# Changing a nanobody against a clostridial mRNA interferase

The target is an mRNA interferase from Clostridia: MAGRIYRGDLYYVDLEPVVGSEQGGLRPALIIQNNIGNFYSPTVIVAALSGRIETKAKMPTHHLIKANGRLEDDSLVLLEQIRTVDKSRLHEFAGHLNESDMLDVDKCLAISIALDKLYSSR

The starting nanobody, numbered sequentially along its chain, is: QVQLQESGGGLVQPGGSLRLSCAASGSISSRYIMGWYRQTPGNQRELVATISSRGRTNYADSLKGRFTISRENAENTVYLQMNSLKPEDTAIYYCKYLGKLSDDRYDRYWGQGTQVTVSS

Predicted starting complex, target first:
């Protein structure tokens, strides 16, 4: 099977249609779904990327990643802009985040969906 | 809008070389990625190589070393030099353009494809 999808992969994803402040259009997005789901489900869960990195890097749900050969600009992963999409929305592969980036992404995602306190609470 | 014009495909013997070109015209972004994908019947298009407007390249692992992508800034043209061609390289080769718009959205265009046939 060509091109399995892994957690930590970046793809250009068609996010239309959207309303209001939702992140739309064709843009890079990070695969945040677990790999069992990525392999067996017709859908994946993604977090949108944005190139608007001015002050947004200070938000606890944003993670900065650097440009590379497949991702033209430095970008923020927006862990508050998460969405389930059909795999047919995924287009060009744009890289894979290293373990260090994914640990930070995990923290941002946990904050975004209020799971960060599970680790502190007894 | 962006138009892509591919050329350079054809029939070649194993071990031979071909040079593909793709010229982009129209409303070309200052930030883009162009490249080549290839497709055999019954299969998905697979990455061959890409190059960004800033010169960053990327290759499919299995093709690195035999294929070289390059570009000419003044003409928004990319080239794929294919050396040591094998029958397995027989495919339709598609030029692809991915241009960044001012609002972080991307425009995406495909060429019509050019046939490369490697046959003894």
């Amino acid at each position: 099977m060509a091109g399995r999808i892994y957690r930590g992969d970046l793809y250009y994803v068609d996010l239309e249609p959207v309303v209001g402040s939702e992140q739309g259009g064709l843009r890079p997005a990070l695969i945040i779904q677990n790999n069992i789901g990525n392999f067996y489900s017709p859908t994946v869960i993604v977090a949108a990327l944005s190139g608007r990195i001015e002050t947004k890097a200070k938000m606890p749900t944003h993670h900065l990643i650097k440009a590379n050969g497949r991702l033209e600009d430095d970008s923020l992963v927006l862990l508050e802009q998460i969405r389930t999409v059909d795999k047919s929305r995924l287009h060009e592969f744009a890289g894979h985040l290293n373990e260090s980036d994914m640990l930070d992404v995990d923290k941002c995602l946990a904050i975004s969906i209020a799971l960060d306190k599970l680790y502190s609470s007894r | 809008q962006v138009q892509l014009q591919e050329s350079g495909g054809g029939l070649v013997q194993p071990g031979g070389s071909l040079r593909l070109s793709c010229a982009a015209s129209g409303s070309i972004s200052s930030r883009y990625i162009m490249g080549w994908y290839r497709q055999t019947p019954g299969n998905q298009r697979e990455l061959v190589a890409t190059i960004s407007s800033r010169g960053r390249t990327n290759y499919a692992d299995s093709l690195k070393g035999r294929f070289t992508i390059s570009r000419e800034n003044a003409e928004n043209t990319v080239y794929l030099q294919m050396n040591s061609l094998k029958p397995e390289d027989t495919a339709i080769y598609y030029c692809k353009y991915l241009g960044k718009l001012s609002d972080d959205r991307y425009d995406r265009y495909w060429g019509q494809g050019t046939q490369v046939t490697v046959s003894s």

Every structure and binding outcome here comes from computation rather than measurement.

## Leu98Ile and Arg108Pro

What do Leu98Ile and Arg108Pro do in the binder's CDR3 loop? The variant is predicted to bind far more weakly than its parent, the starting design. Arg108 forms a hydrogen bond with target His91 and a salt bridge with Glu92, whereas proline keeps only a contact with Leu26. Residue 98 moves from target Tyr12 to Leu26 and Glu92 as the pose shifts.

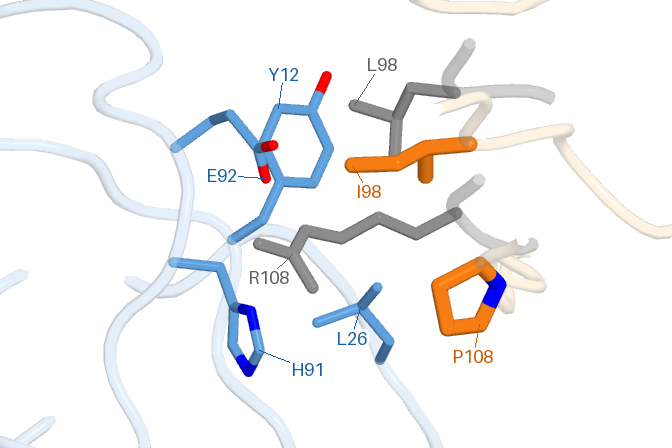
Arg108Pro and Leu98Ile appear with old side chains in gray, new ones in orange, and target Tyr12, Leu26, His91 and Glu92 in blue. Throughout, dashed lines are the polar contacts of just the one model drawn; the description keeps to bonds found in a majority of the models.

## Ser52Leu and Arg54Gly

How does CDR2 respond to Ser52Leu and Arg54Gly? Predicted binding is much weaker, and the variant cannot be placed reliably. In the parent, Ser52 hydrogen-bonds to target Glu72 and Arg54 pairs with Asp73. Neither replacement has a polar side chain for this acidic loop, which may explain the loss.

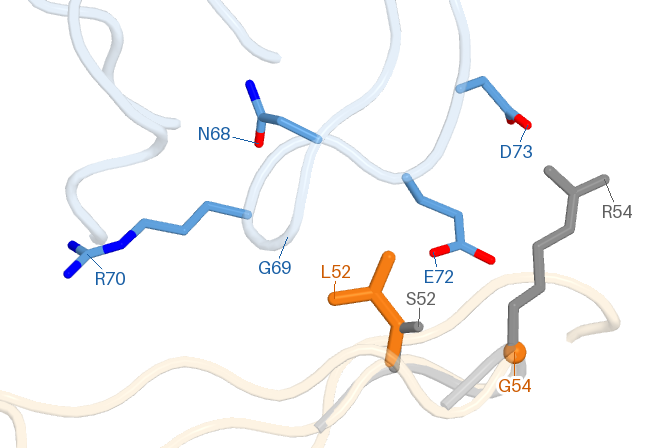
Ser52Leu and Arg54Gly are overlaid on the parent's pose near target Glu72 and Asp73.

## Ile33Val and Asp104Glu

What follows from Ile33Val in CDR1 and Asp104Glu in CDR3? Predicted binding is about the same, so the parent stays. The nanobody sits differently, with residue 33 leaving target Arg70 for Leu26 and His91. Glu104 retains a hydrogen bond to target Ser50 and trades contacts with Gly51 for a salt bridge to Arg27 and contact with Arg52, perhaps an even exchange.

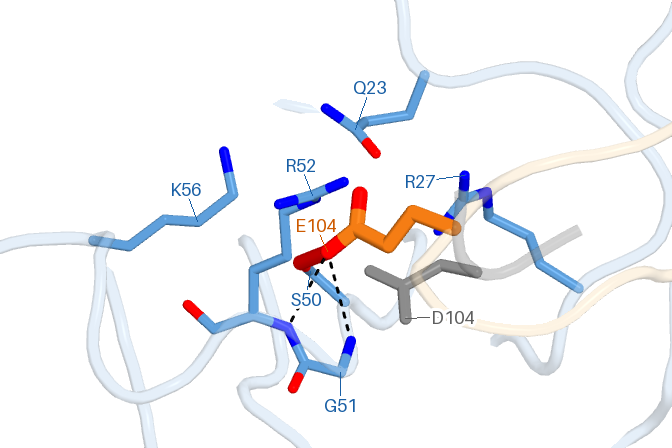
Asp104Glu is shown with target Arg27, Ser50, Gly51 and Arg52.

## Arg56Phe and Arg108Gln

What happens with Arg56Phe in CDR2 and Arg108Gln in CDR3? This variant is predicted to bind more tightly and becomes the parent. Residue 56 gives up its bonds to target Glu72 and lies against Gly69 and Arg70. Gln108 loses the salt bridge to target Glu92 but, unlike proline, still hydrogen-bonds to His91.

The pose shifts, bringing binder Ile33 against target Tyr12 and letting framework Tyr37 hydrogen-bond to target Glu92. Neither change can take the credit alone.

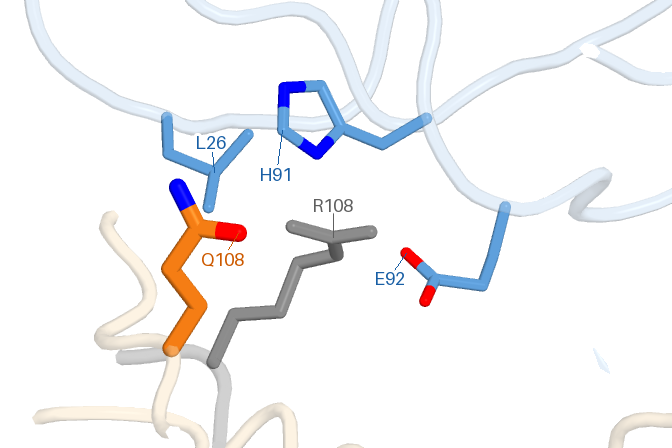
Arg108Gln is shown with target Leu26, His91 and Glu92.

## Lys96Tyr and Leu98Thr

Where do Lys96Tyr and Leu98Thr in CDR3 take the new parent? They give a far poorer predicted binder. Tyr96 preserves a hydrogen bond to target His91 but lacks the charge for lysine's salt bridge with Glu92. Leu98 rests against target Tyr12, Leu26 and Glu92, while the smaller threonine only grazes Leu26. Either loss could matter.

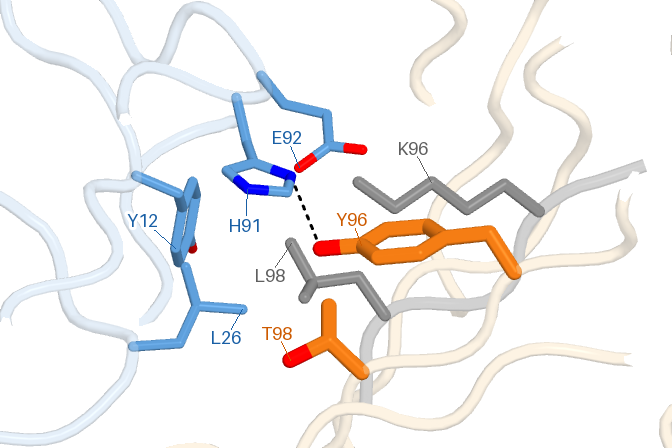
Lys96Tyr and Leu98Thr appear beside target Tyr12, Leu26, His91 and Glu92.

## Thr50Arg and Lys100Asn

How do Thr50Arg in CDR2 and Lys100Asn in CDR3 fare? The variant is predicted to bind much more weakly, with no dependable pose. Neutral asparagine cannot reproduce the salt bridge from Lys100 to target Asp73. Thr50 only brushes target Glu92, and whether arginine fits there remains unclear.

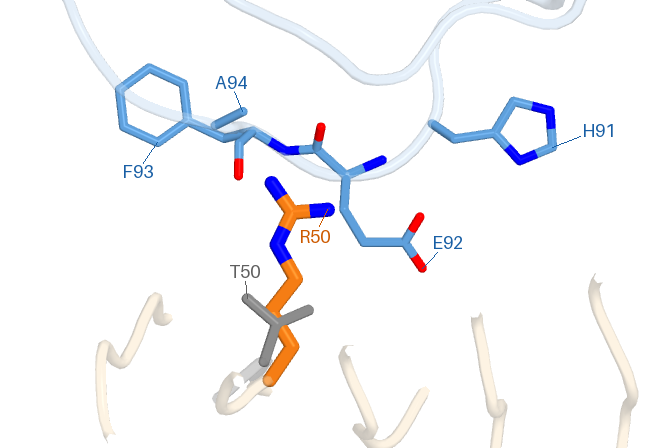
Thr50Arg is overlaid on the parent's pose near target His91, Glu92 and Phe93.

## Ile33Val and Lys100Asn

What if Lys100Asn comes with Ile33Val instead? The result is a far poorer predicted binder, in a different pose. Residue 33 leaves target Tyr12 for Leu26 and His91, and residue 100 exchanges its salt bridge with target Asp73 for a hydrogen bond to the Leu26 backbone. Both Asn100 variants fare badly, suggesting that the lysine matters, though neither isolates it.

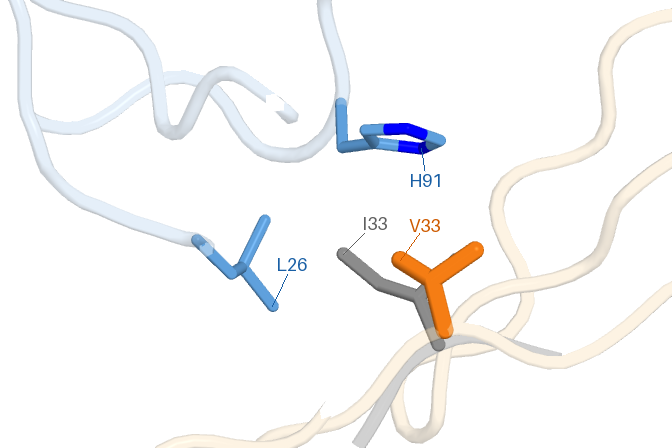
Ile33Val appears near target Leu26 and His91, with the parent overlaid on the new pose.

## Thr50Tyr and Asn58Trp

What do the aromatic rings of Thr50Tyr and Asn58Trp do in CDR2? Predicted binding hardly moves, and the parent is kept. Tyr50 makes fuller contact with target Glu92 than threonine does and reaches Phe93, hydrogen-bonding to its backbone. Trp58 touches target Phe93, as asparagine does. Binder Arg31 and Asp104 lose some contact, possibly offsetting the additions.

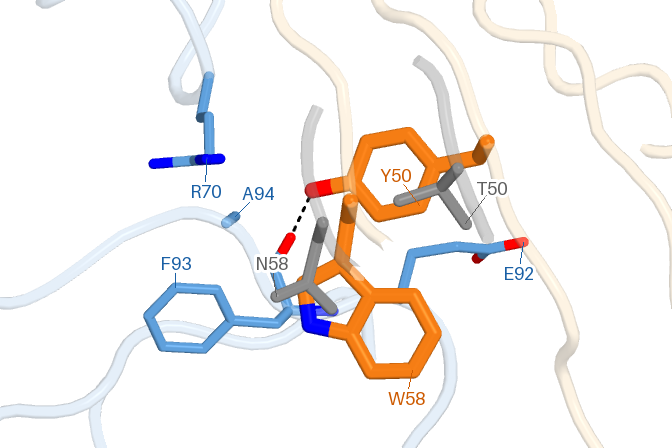
Thr50Tyr and Asn58Trp are shown with target Arg70, Glu92 and Phe93.

## Asn58Leu and Tyr106Leu

How does the design take Asn58Leu in CDR2 and Tyr106Leu in CDR3? It is predicted to bind far more weakly. Leu106 keeps the backbone hydrogen bond to target Leu26 and contact with Tyr12, but touches Arg27 in place of Pro28. Residue 58 loosens against target Phe93. A flat ring at 106 may cover its patch better than a branched chain.

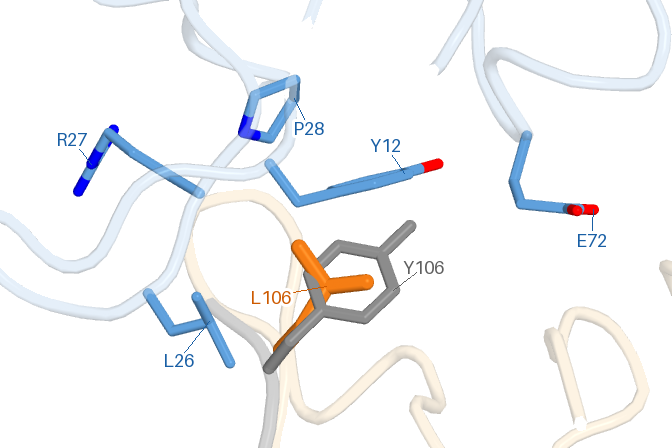
Tyr106Leu appears among target Tyr12, Leu26, Arg27 and Pro28.

## Thr57Tyr and Arg105Asp

What comes of Thr57Tyr in CDR2 with the CDR3 charge reversal Arg105Asp? The pair makes a poorer predicted binder. Residue 105 switches its salt bridge from target Glu16 to Arg27, which already pairs with binder Asp104 and so may offer less. Residue 57 also loses its backbone hydrogen bond to target Arg70.

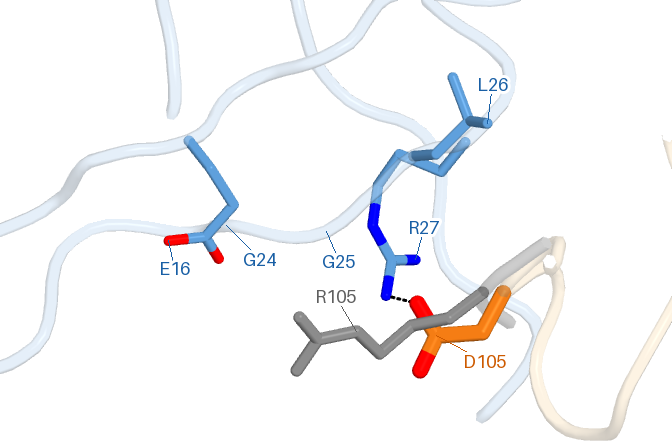
Arg105Asp is shown with target Glu16 and Arg27.

## Arg31Lys and Leu98Tyr

What is the effect of Arg31Lys in CDR1 and Leu98Tyr in CDR3? Predicted binding weakens sharply. Lys31 keeps the salt bridge to target Asp73 but drops the hydrogen bond to the Glu72 backbone. Residue 98 leaves target Tyr12 and Glu92 for His91, and binder Tyr37 loses its bond to Glu92. The larger ring may unsettle this cluster.

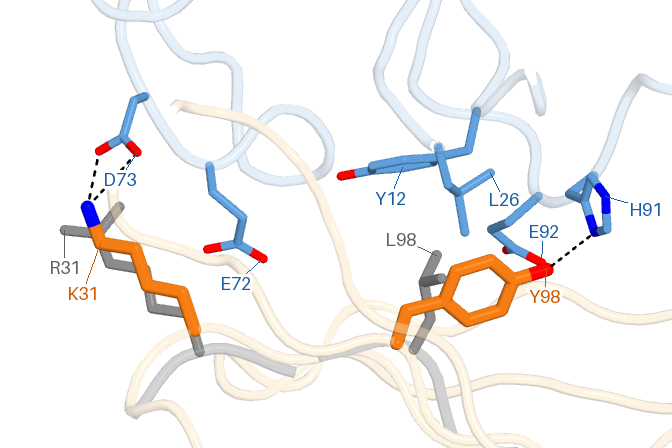
Leu98Tyr and Arg31Lys appear with target Tyr12, Glu72, Asp73, His91 and Glu92.

## Ile33Phe and Asp104Gly

How do Ile33Phe and Asp104Gly compare with the parent? They yield a much poorer predicted binder. Asp104 forms salt bridges with target Arg27 and Arg52 and a hydrogen bond with Ser50, while glycine merely skims Arg27. Phe33 keeps target Tyr12 and adds Glu72, but CDR2 loses contacts with target Arg70. Removing the acid from a basic patch is a plausible cause.

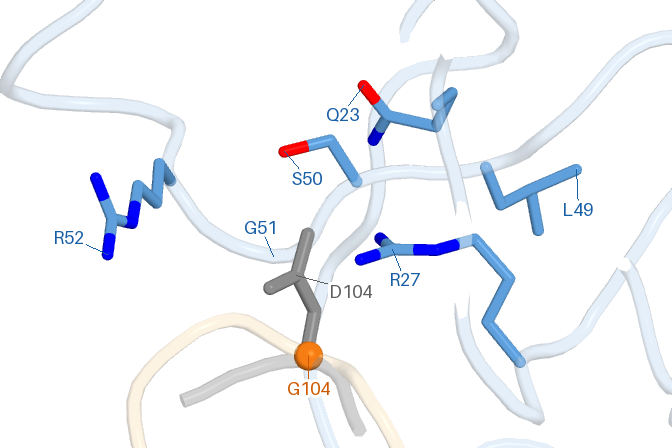
Asp104Gly is shown with target Arg27, Ser50 and Arg52.

## Ser53His and Gln108Met

What about Ser53His in CDR2 and Gln108Met in CDR3? Predicted binding is essentially unchanged, and neither is carried forward. His53 meets target Glu72 more fully than serine does. Met108 rests against target His91 without glutamine's hydrogen bond or its Leu26 contact, so that bond may be replaceable.

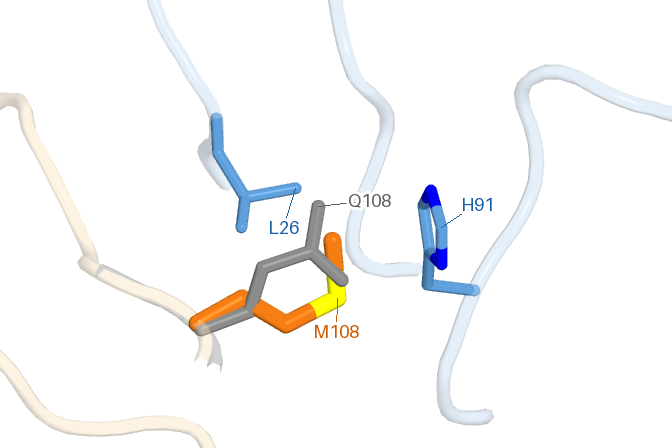
Gln108Met appears beside target Leu26 and His91.

## Ser52Asn and Phe56Ile

How does CDR2 take Ser52Asn and Phe56Ile? The variant is a better predicted binder and becomes the parent. Ser52 scarcely reaches target Gly69 and Glu72, whereas the longer asparagine hydrogen-bonds to both Glu72 and the Gly69 backbone. Ile56 covers target Gly69 and Arg70 as phenylalanine does. The new bonds may explain the gain, although the changes are not tested separately.

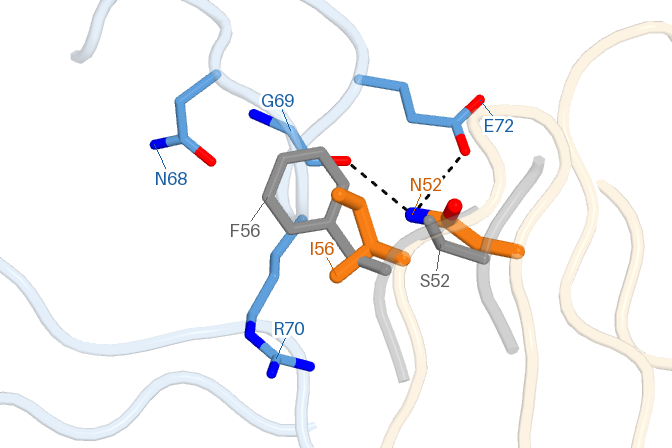
Phe56Ile and Ser52Asn are shown with target Gly69, Arg70 and Glu72.

## Lys96Leu and Tyr106Phe

What do Lys96Leu and Tyr106Phe do to this parent? The variant is predicted to bind far more weakly. Leu96 has no lasting contact with the target, giving up lysine's bonds to His91 and Glu92. Phe106 holds target Tyr12 and Leu26 but loses Pro28. With both changed, the value of the tyrosine hydroxyl remains uncertain.

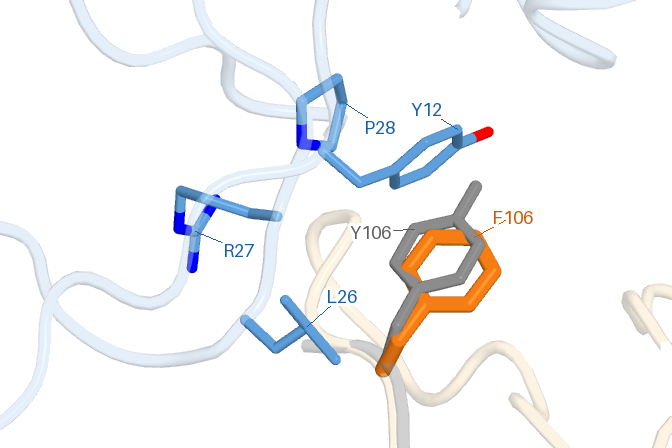
Tyr106Phe appears with target Tyr12, Leu26 and Pro28.

## Ser30Asp and Tyr106Arg

What results from Ser30Asp in CDR1 and Tyr106Arg in CDR3? Predicted binding is much weaker, and no trustworthy pose emerges. Ser30 lies at the edge of target Glu72, which might repel an aspartate. Arginine may also be a poor match for the largely nonpolar target patch under Tyr106.

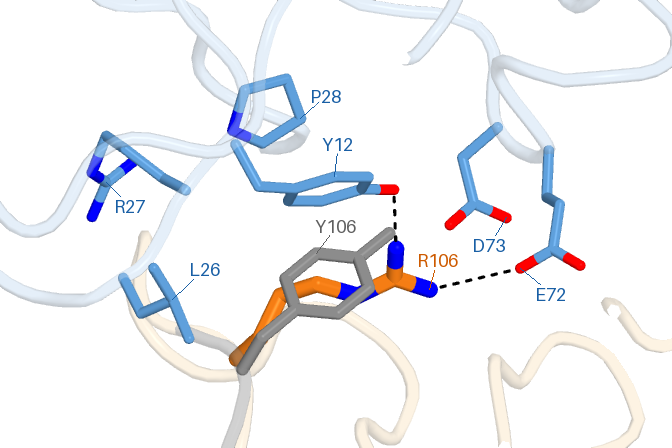
Tyr106Arg is overlaid on the parent's pose near target Tyr12, Leu26 and Pro28.

## The resulting design

The best design carries Ser52Asn, Arg56Ile (by way of phenylalanine) and Arg108Gln. It is predicted to bind far more tightly than the start, with a confidently modelled interface.

Its sequence is: QVQLQESGGGLVQPGGSLRLSCAASGSISSRYIMGWYRQTPGNQRELVATINSRGITNYADSLKGRFTISRENAENTVYLQMNSLKPEDTAIYYCKYLGKLSDDRYDQYWGQGTQVTVSS

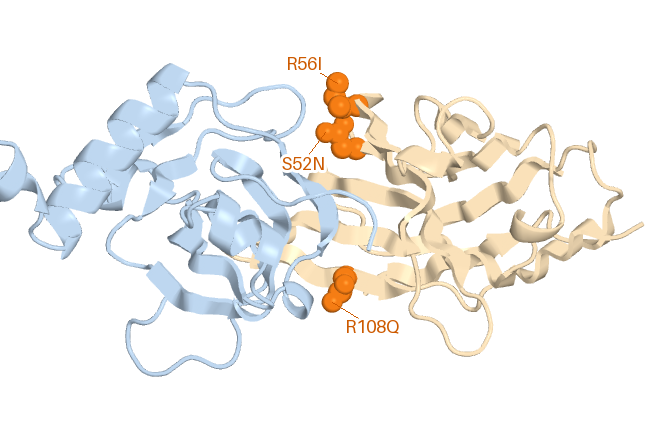
The whole complex shows the target in pale blue and the binder in pale orange, with side chains changed from the start as orange spheres.

## What this target wants

In CDR3, the predictions favor Leu98 and Tyr106 over target Tyr12 and Leu26, with Tyr106 also reaching Pro28. Around them they favor matched charges: binder Lys96 with target Glu92, Lys100 with target Asp73, Asp104 with target Arg27 and Arg52, and Arg105 with target Glu16. Binder position 108 accepts neutral glutamine or methionine beside target His91.

Along the target loop from Gly69 to Asp73, they favor a binder with arginine at 31, a hydrogen-bonding asparagine at 52 and a hydrophobic side chain at 56.

They disfavor removing the matched CDR3 charges, replacing Leu98 or Tyr106, putting proline at 108, or stripping polarity from 52 and 54 together. Aromatic bulk at 50 and 58 brings no predicted gain. Because every variant pairs two changes, each preference for a single position remains an inference.